Q: The target is an Fe2OG dioxygenase domain-containing protein from Bacteroidota: MKTVPFTTELLEIKKKIEIITKIEFNSCLLNLYRDGKDSNGWHADDEKELGLNPVIASISLGQERPFHLRNKKDKTLKHKMILEHGSLLLMKATTQHNWQHQIPKTRKPINKRINLTFRIIK

The starting nanobody is: QVQLQESGGGLVQAGGSLRLSCAASGTIFSLYNMGWYRQAPGKEREFVAAIHNIGVTNYADSVKGRFTISRDNAKNTVYLQMNSLKPEDTAVYYCAVGGLINLFRERYDYWGQGTQVTVSS

Here is the predicted structure of the unmutated complex.
């Protein structure tokens, strides 16, 4: 049963996030960033199946990475932050509709990062 | 640069009410989590209330049922409605802004200068 140790650790993180957000999530996506070449280009997560007011909770584990935001309509509106170990990014539909985000590539030698994305799938 | 300006503090009798405001400038207010902290003389700063960018609120046990945090993204302002005030609520109240919650440690990137609340018996 290879899912039991993995599921237990996931449930502990899920519980912490649910206490903070007061939201019960029913799905989790895991992404591994092995080094600086693994990245995410500019995008938004505004899929129709997430419903009218989706909340996405993203938790970063391991190597910190830069996280960049830009406004879809006004490119001079930008924001940068660091996704540190333990960081919880909470995004609502309005954020996804108005903003794109990325994790830029880097050539610096950096360690692995895991991202867990919790959602409510209907 | 984020700048925070608290207002609404003052002297009030026990059982009374005050409403604190914190105006934020220089950032994308709707993307940030906001909080209120307080510090009484000779004590460490303590958590009072937080409101996340998704609208979820959290309160310290000592203020639950008496204090309400809210935000107005159009005005870049967060509020703390304080009802049924007690002398132990006397403190400097600080507004705080952070981009992200951390599951393992508190993180707020910007702090206001504070506003004094004094509750007399």
């Amino acid at each position: 049963m290879k899912t039991v140790p993995f599921t237990t650790e996931l449930l502990e993180i899920k519980k912490k996030i649910e206490i903070i957000t007061k939201i019960e999530f029913n799905s989790c996506l895991l992404n591994l960033y092995r080094d600086g070449k693994d990245s995410n280009g500019w995008h938004a997560d505004d899929e129709k199946e997430l419903g009218l007011n989706p909340v996405i909770a993203s938790i970063s584990l391991g190597q910190e990475r830069p996280f960049h935001l830009r406004n879809k309509k006004d490119k001079t509106l930008k924001h940068k932050m660091i996704l540190e170990h333990g960081s919880l990014l909470l995004m609502k539909a309005t954020t996804q509709h108005n903003w794109q985000h990325q994790i830029p590539k880097t050539r610096k030698p950096i360690n692995k990062r895991i991202n867990l994305t919790f959602r409510i799938i209907k | 640069q984020v700048q925070l300006q608290e207002s609404g503090g003052g002297l009030v009798q026990a059982g009374g009410s005050l409403r604190l405001s914190c105006a934020a400038s220089g950032t994308i207010f709707s993307l940030y989590n906001m909080g209120w902290y307080r510090q009484a003389p000779g004590k460490e700063r303590e958590f009072v209330a937080a409101i996340h960018n998704i609208g979820v609120t959290n309160y310290a046990d000592s203020v639950k049922g008496r204090f309400t945090i809210s935000r107005d993204n159009a005005k870049n302002t967060v509020y703390l409605q304080m009802n049924s005030l007690k002398p132990e609520d006397t403190a400097v109240y600080y507004c705080a802004v952070g981009g992200l919650i951390n599951l393992f440690r508190e993180r707020y990137d910007y702090w206001g200068q504070g506003t004094q609340v004094t509750v007399s018996s």

A: All structures and binding outcomes here are computed predictions, not laboratory measurements.

Q: Numbering sequentially along each chain, what does G to L at binder position 99 do?

A: Predicted affinity rises sharply. This CDR3 glycine makes no lasting contact, whereas leucine rests against the target's H79 and M81, probably covering surface that glycine leaves bare. Binder L100 and I101 also reach target L83 and L90, respectively, though binder Y32 loses its hydrogen bond to H79. This design becomes the template, the base for further mutations.

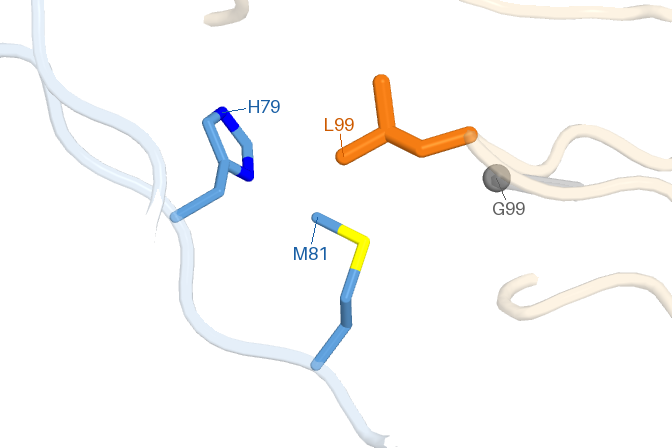
G to L at 99 beside target H79 and M81, with the old residue gray, the new orange and the target's blue. These views use one predicted model apiece and draw its polar contacts as dashes; the text follows the consensus of the predictions, so the two can differ.

Q: What about I to V at 28, I to F at 101 and N to Y at 102 together?

A: The modelled interaction gets weaker, so the template stays. In CDR1, valine lets go of target H79 and W99. In CDR3, phenylalanine keeps isoleucine's partners, while tyrosine trades a hydrogen bond to the target's H85 backbone for contact with E84 and S87. No single mutation can be blamed.

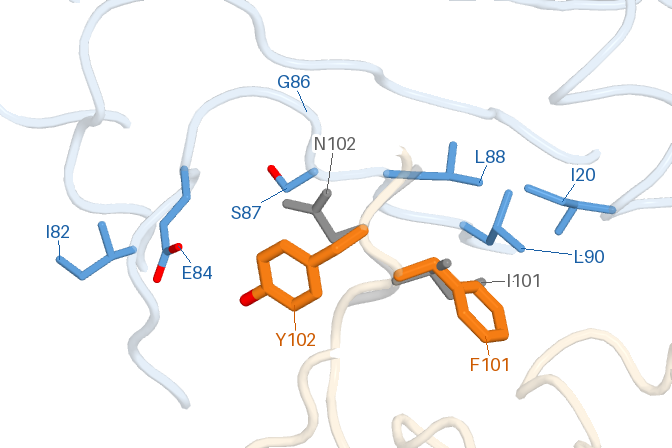
I to F at 101 and N to Y at 102, with target I20, E84, S87, L88 and L90.

Q: And H to Y at position 52, in CDR2?

A: That is a predicted gain, and Y52 joins the template. Histidine touches target I20, while tyrosine spans I20 and L90. Its larger ring plausibly covers this hydrophobic patch better.

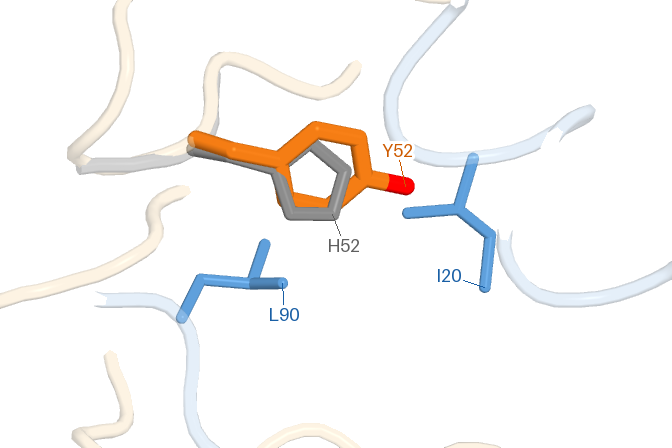
H to Y at 52, with target I20 and L90.

Q: How does N to E at position 102 fare?

A: Predicted affinity falls, and asparagine stays. Its hydrogen bond to the target's H85 backbone and its contact with G86 disappear. Glutamate also puts a negative charge near target E84, which likely repels it.

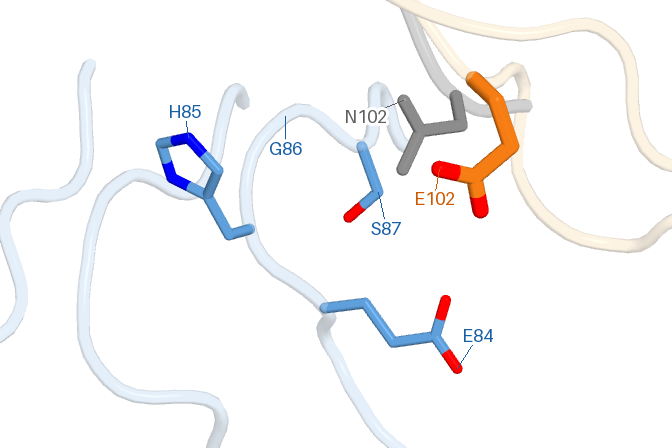
N to E at 102, with target E84, H85, G86 and S87.

Q: What follows from L to V at 31, I to T at 101 and F to I at 104?

A: A large predicted loss, so none is kept. Each side chain shrinks and gives up hydrophobic contact: residue 31 in CDR1 loses target T95, residue 101 loses target I20 and L90, and residue 104 in CDR3 loses target L61. Thinner packing is the likely cause, though each mutation's share is unknown.

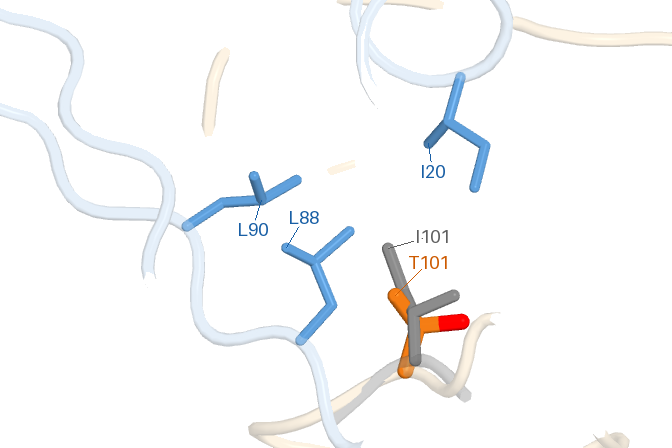
I to T at 101, with target I20, L88 and L90.

Q: Suppose I to S at 28 and N to R at 53 accompany N to Y at 102?

A: Predicted affinity is about level, and the template stands. Serine only grazes target H79 and leaves W99. Arginine, in CDR2, preserves the hydrogen bond to the target's L90 backbone and also leans against that residue. Tyrosine again exchanges target H85 and G86 for E84 and S87. These effects may cancel, or each may be small.

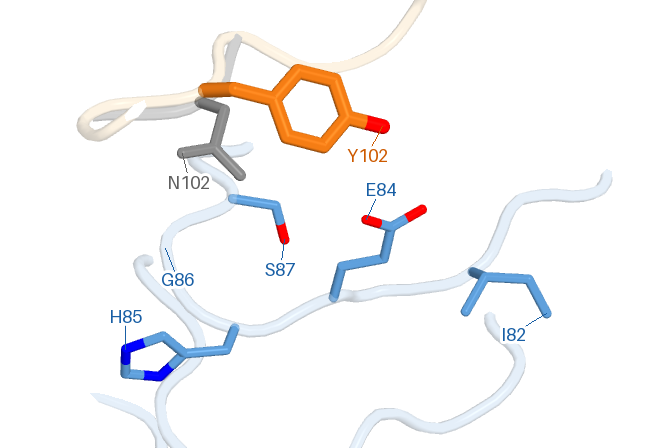
N to Y at 102, with target E84, H85, G86 and S87.

Q: What does I to Y at position 101 do alone?

A: It weakens the modelled interaction and is dropped. Tyrosine retains the backbone hydrogen bond with target L88 and touches I20 and L88, but loses L90. A flat, bulky ring seems to fit here less well than branched isoleucine.

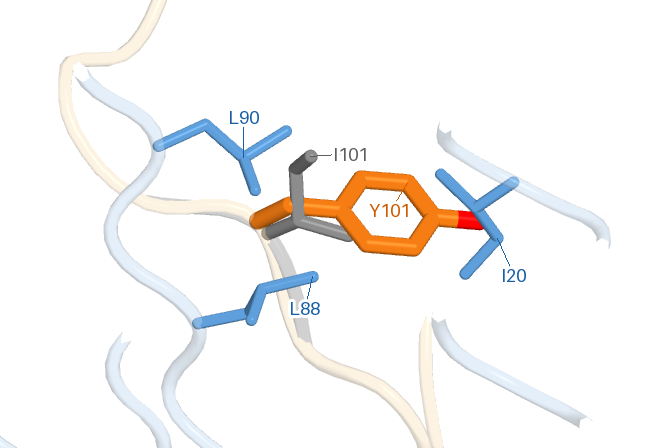
I to Y at 101, with target I20, L88 and L90.

Q: How about I to L at 54, T to P at 57 and R to K at 107?

A: Predicted affinity drops, leaving the template as it is. In CDR2, leucine keeps the contacts with target T21, V55, L90 and K92, but proline loses threonine's backbone hydrogen bond to target K22. In CDR3, lysine merely brushes target E84, where arginine forms a salt bridge. The lost polar links may matter, but this round isolates neither.

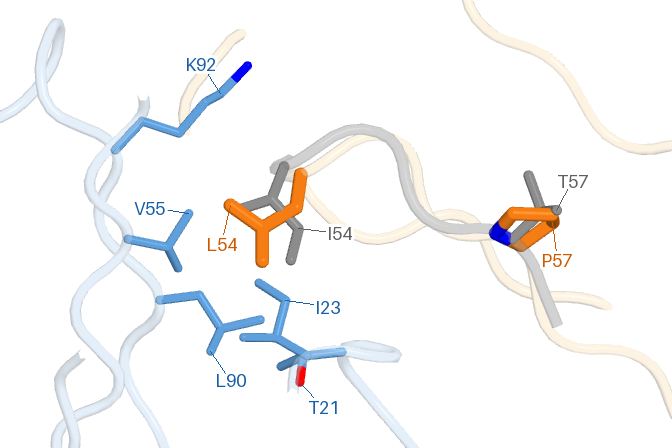
I to L at 54 and T to P at 57, with target T21, V55, L90 and K92.

Q: And I to N at position 101?

A: The result is a predicted loss, so isoleucine remains. The backbone bond with target L88 survives, but contact with I20 and L90 goes. A small polar amide is probably a poor partner for these greasy side chains.

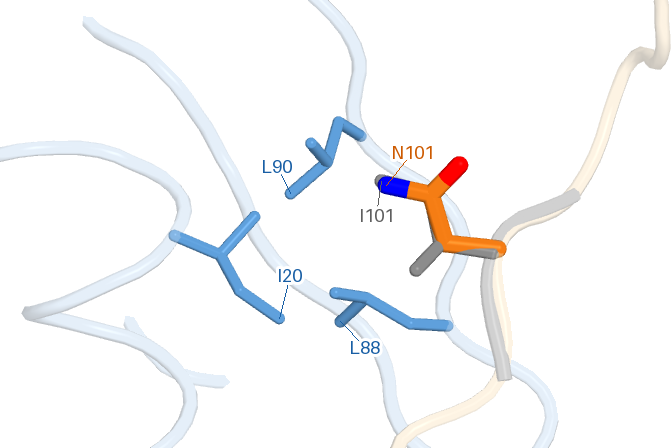
I to N at 101, with target I20, L88 and L90.

Q: What happens with G to S at position 98?

A: The modelled interaction is essentially unchanged, and the template keeps glycine. Neither residue makes lasting contact with the target from this CDR3 position.

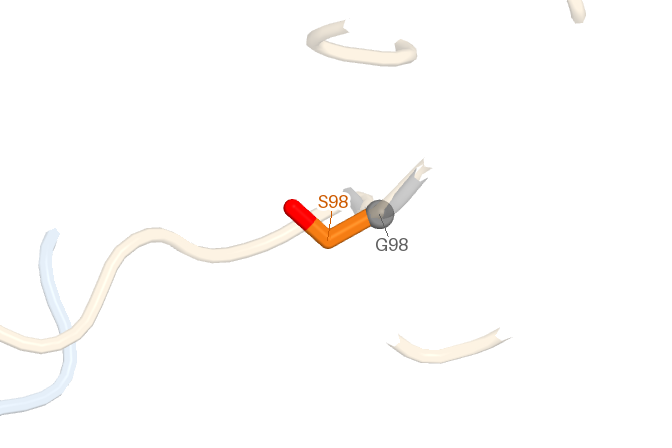
G to S at 98, with no target residue near enough to draw.

Q: And I to L at position 28?

A: Predicted affinity holds steady, and the mutation is not adopted. Leucine lies against target H79 and W99 just as isoleucine does, in keeping with their similar size and chemistry.

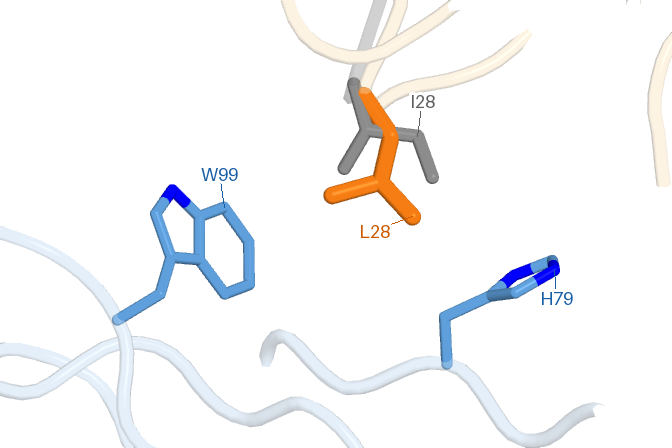
I to L at 28, with target H79 and W99.

Q: What comes of N to T at position 102?

A: A weaker modelled interaction, so asparagine is retained. Threonine hydrogen bonds to the target's backbone at G86 instead of H85. Asparagine's longer reach may suit this loop better, although the level round containing Y102 suggests the H85 bond is not indispensable.

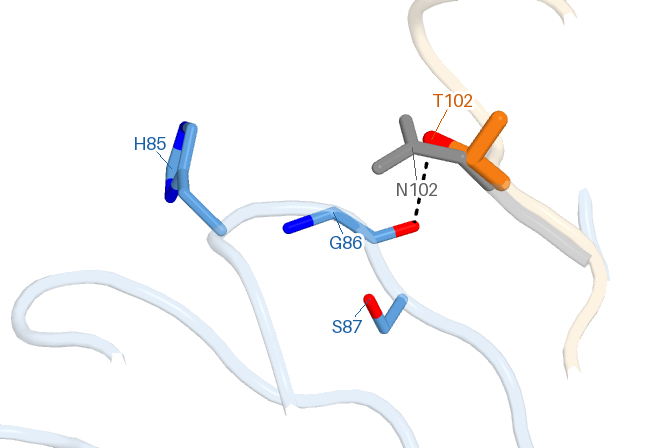
N to T at 102, with target H85, G86 and S87.

Q: What about L to F at 31, I to N at 101 and L to F at 103?

A: Predicted affinity falls steeply, and all three are discarded. Binder F31 adds target L69, and F103 in CDR3 adds target I13 and G86 to its packing, while N101 again loses target I20 and L90. N101 alone costs less, so one or both rings may worsen the fit, but the contacts do not show how.

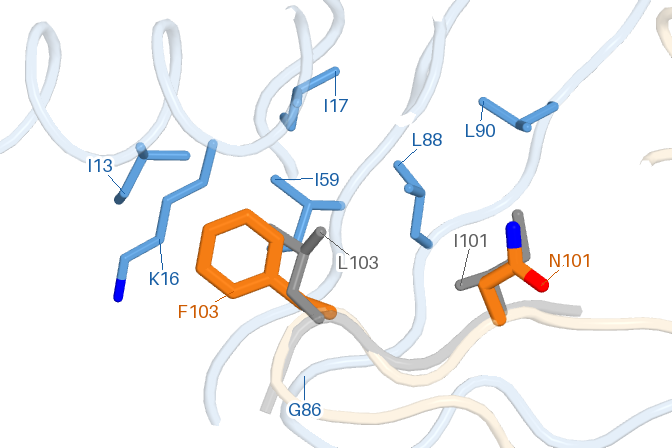
L to F at 103 and I to N at 101, with target I13, I17, I59, L88 and L90.

Q: And I to T at 28, V to S at 56 and G to S at 98?

A: The modelled interaction gets stronger, and all three enter the template. Threonine stays against target W99 and now hydrogen bonds to H79. In CDR2, S56 keeps target T21 and trades contact with K22 for a hydrogen bond to the I20 backbone. Binder N58 replaces T57 in bonding to target K22. Since S98 makes no steady contact and is neutral alone, the new hydroxyls at 28 and 56 are likelier contributors, though neither is isolated.

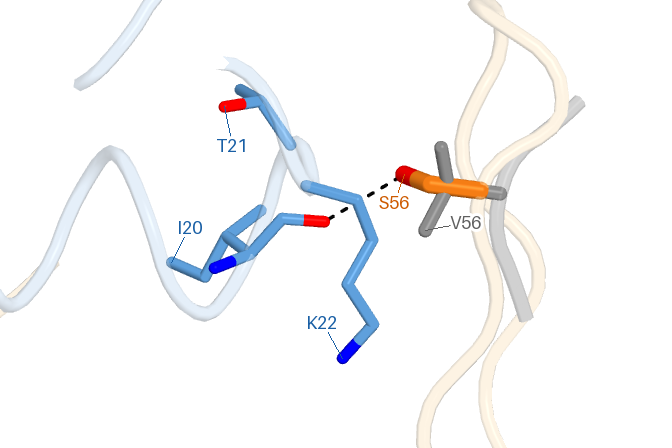
V to S at 56, with target I20, T21 and K22.

Q: What does Y to K at position 52 do?

A: It brings a large predicted loss, so tyrosine stays. Lysine abandons target I20 and L90, presumably because a flexible, charged chain cannot replace a ring on that hydrophobic patch. CDR1 also shifts, with binder F29 taking over target H79 and W99 from T28.

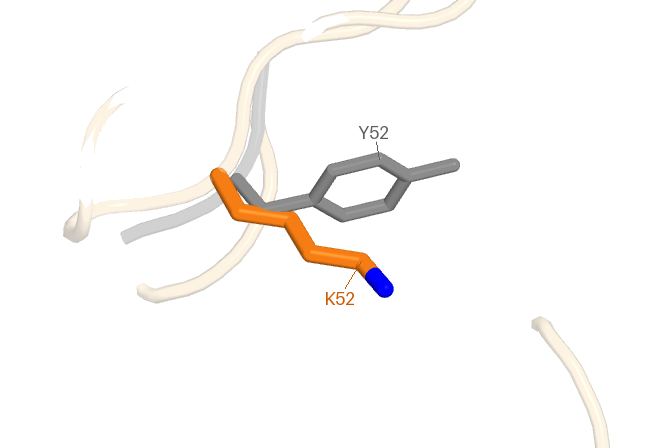
Y to K at 52, with the old binder overlaid on the new pose and no target residue near enough to draw.

Q: Which design is best overall?

A: The template carrying T28, Y52, S56, S98 and L99, with a confidently modelled interface and a large predicted gain over the start: QVQLQESGGGLVQAGGSLRLSCAASGTTFSLYNMGWYRQAPGKEREFVAAIYNIGSTNYADSVKGRFTISRDNAKNTVYLQMNSLKPEDTAVYYCAVSLLINLFRERYDYWGQGTQVTVSS

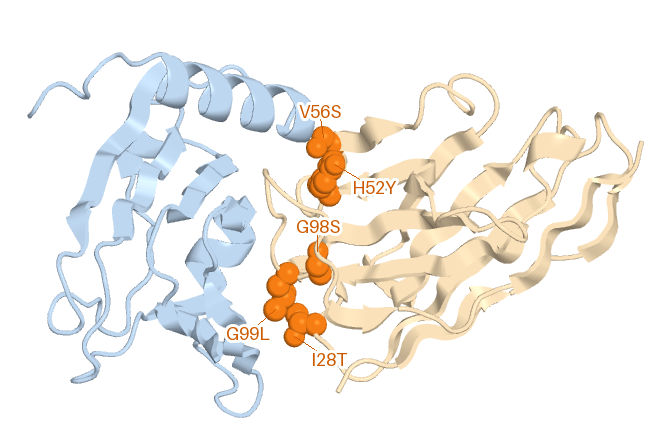
The whole final complex, target pale blue and binder pale orange, with side chains changed from the start as orange spheres.

Q: What does this target want from a binder?

A: The predictions favor a well-fitted hydrophobic center: leucine at 99 against target H79 and M81, tyrosine at 52 over target I20 and L90, and isoleucine at 101 among target I20, L88 and L90. Binder L31, I54, L100, L103 and F104 extend that surface, though none is tested alone, and the backbones of 101 and 103 pair with target L88 and G86.

Around this center, they favor asparagine at 102 and, less certainly, small hydroxyl side chains at 28 and 56 and arginines at 105 and 107 facing target E84. They argue against lysine at 52, a negative charge at 102, and polar or aromatic replacements at 101.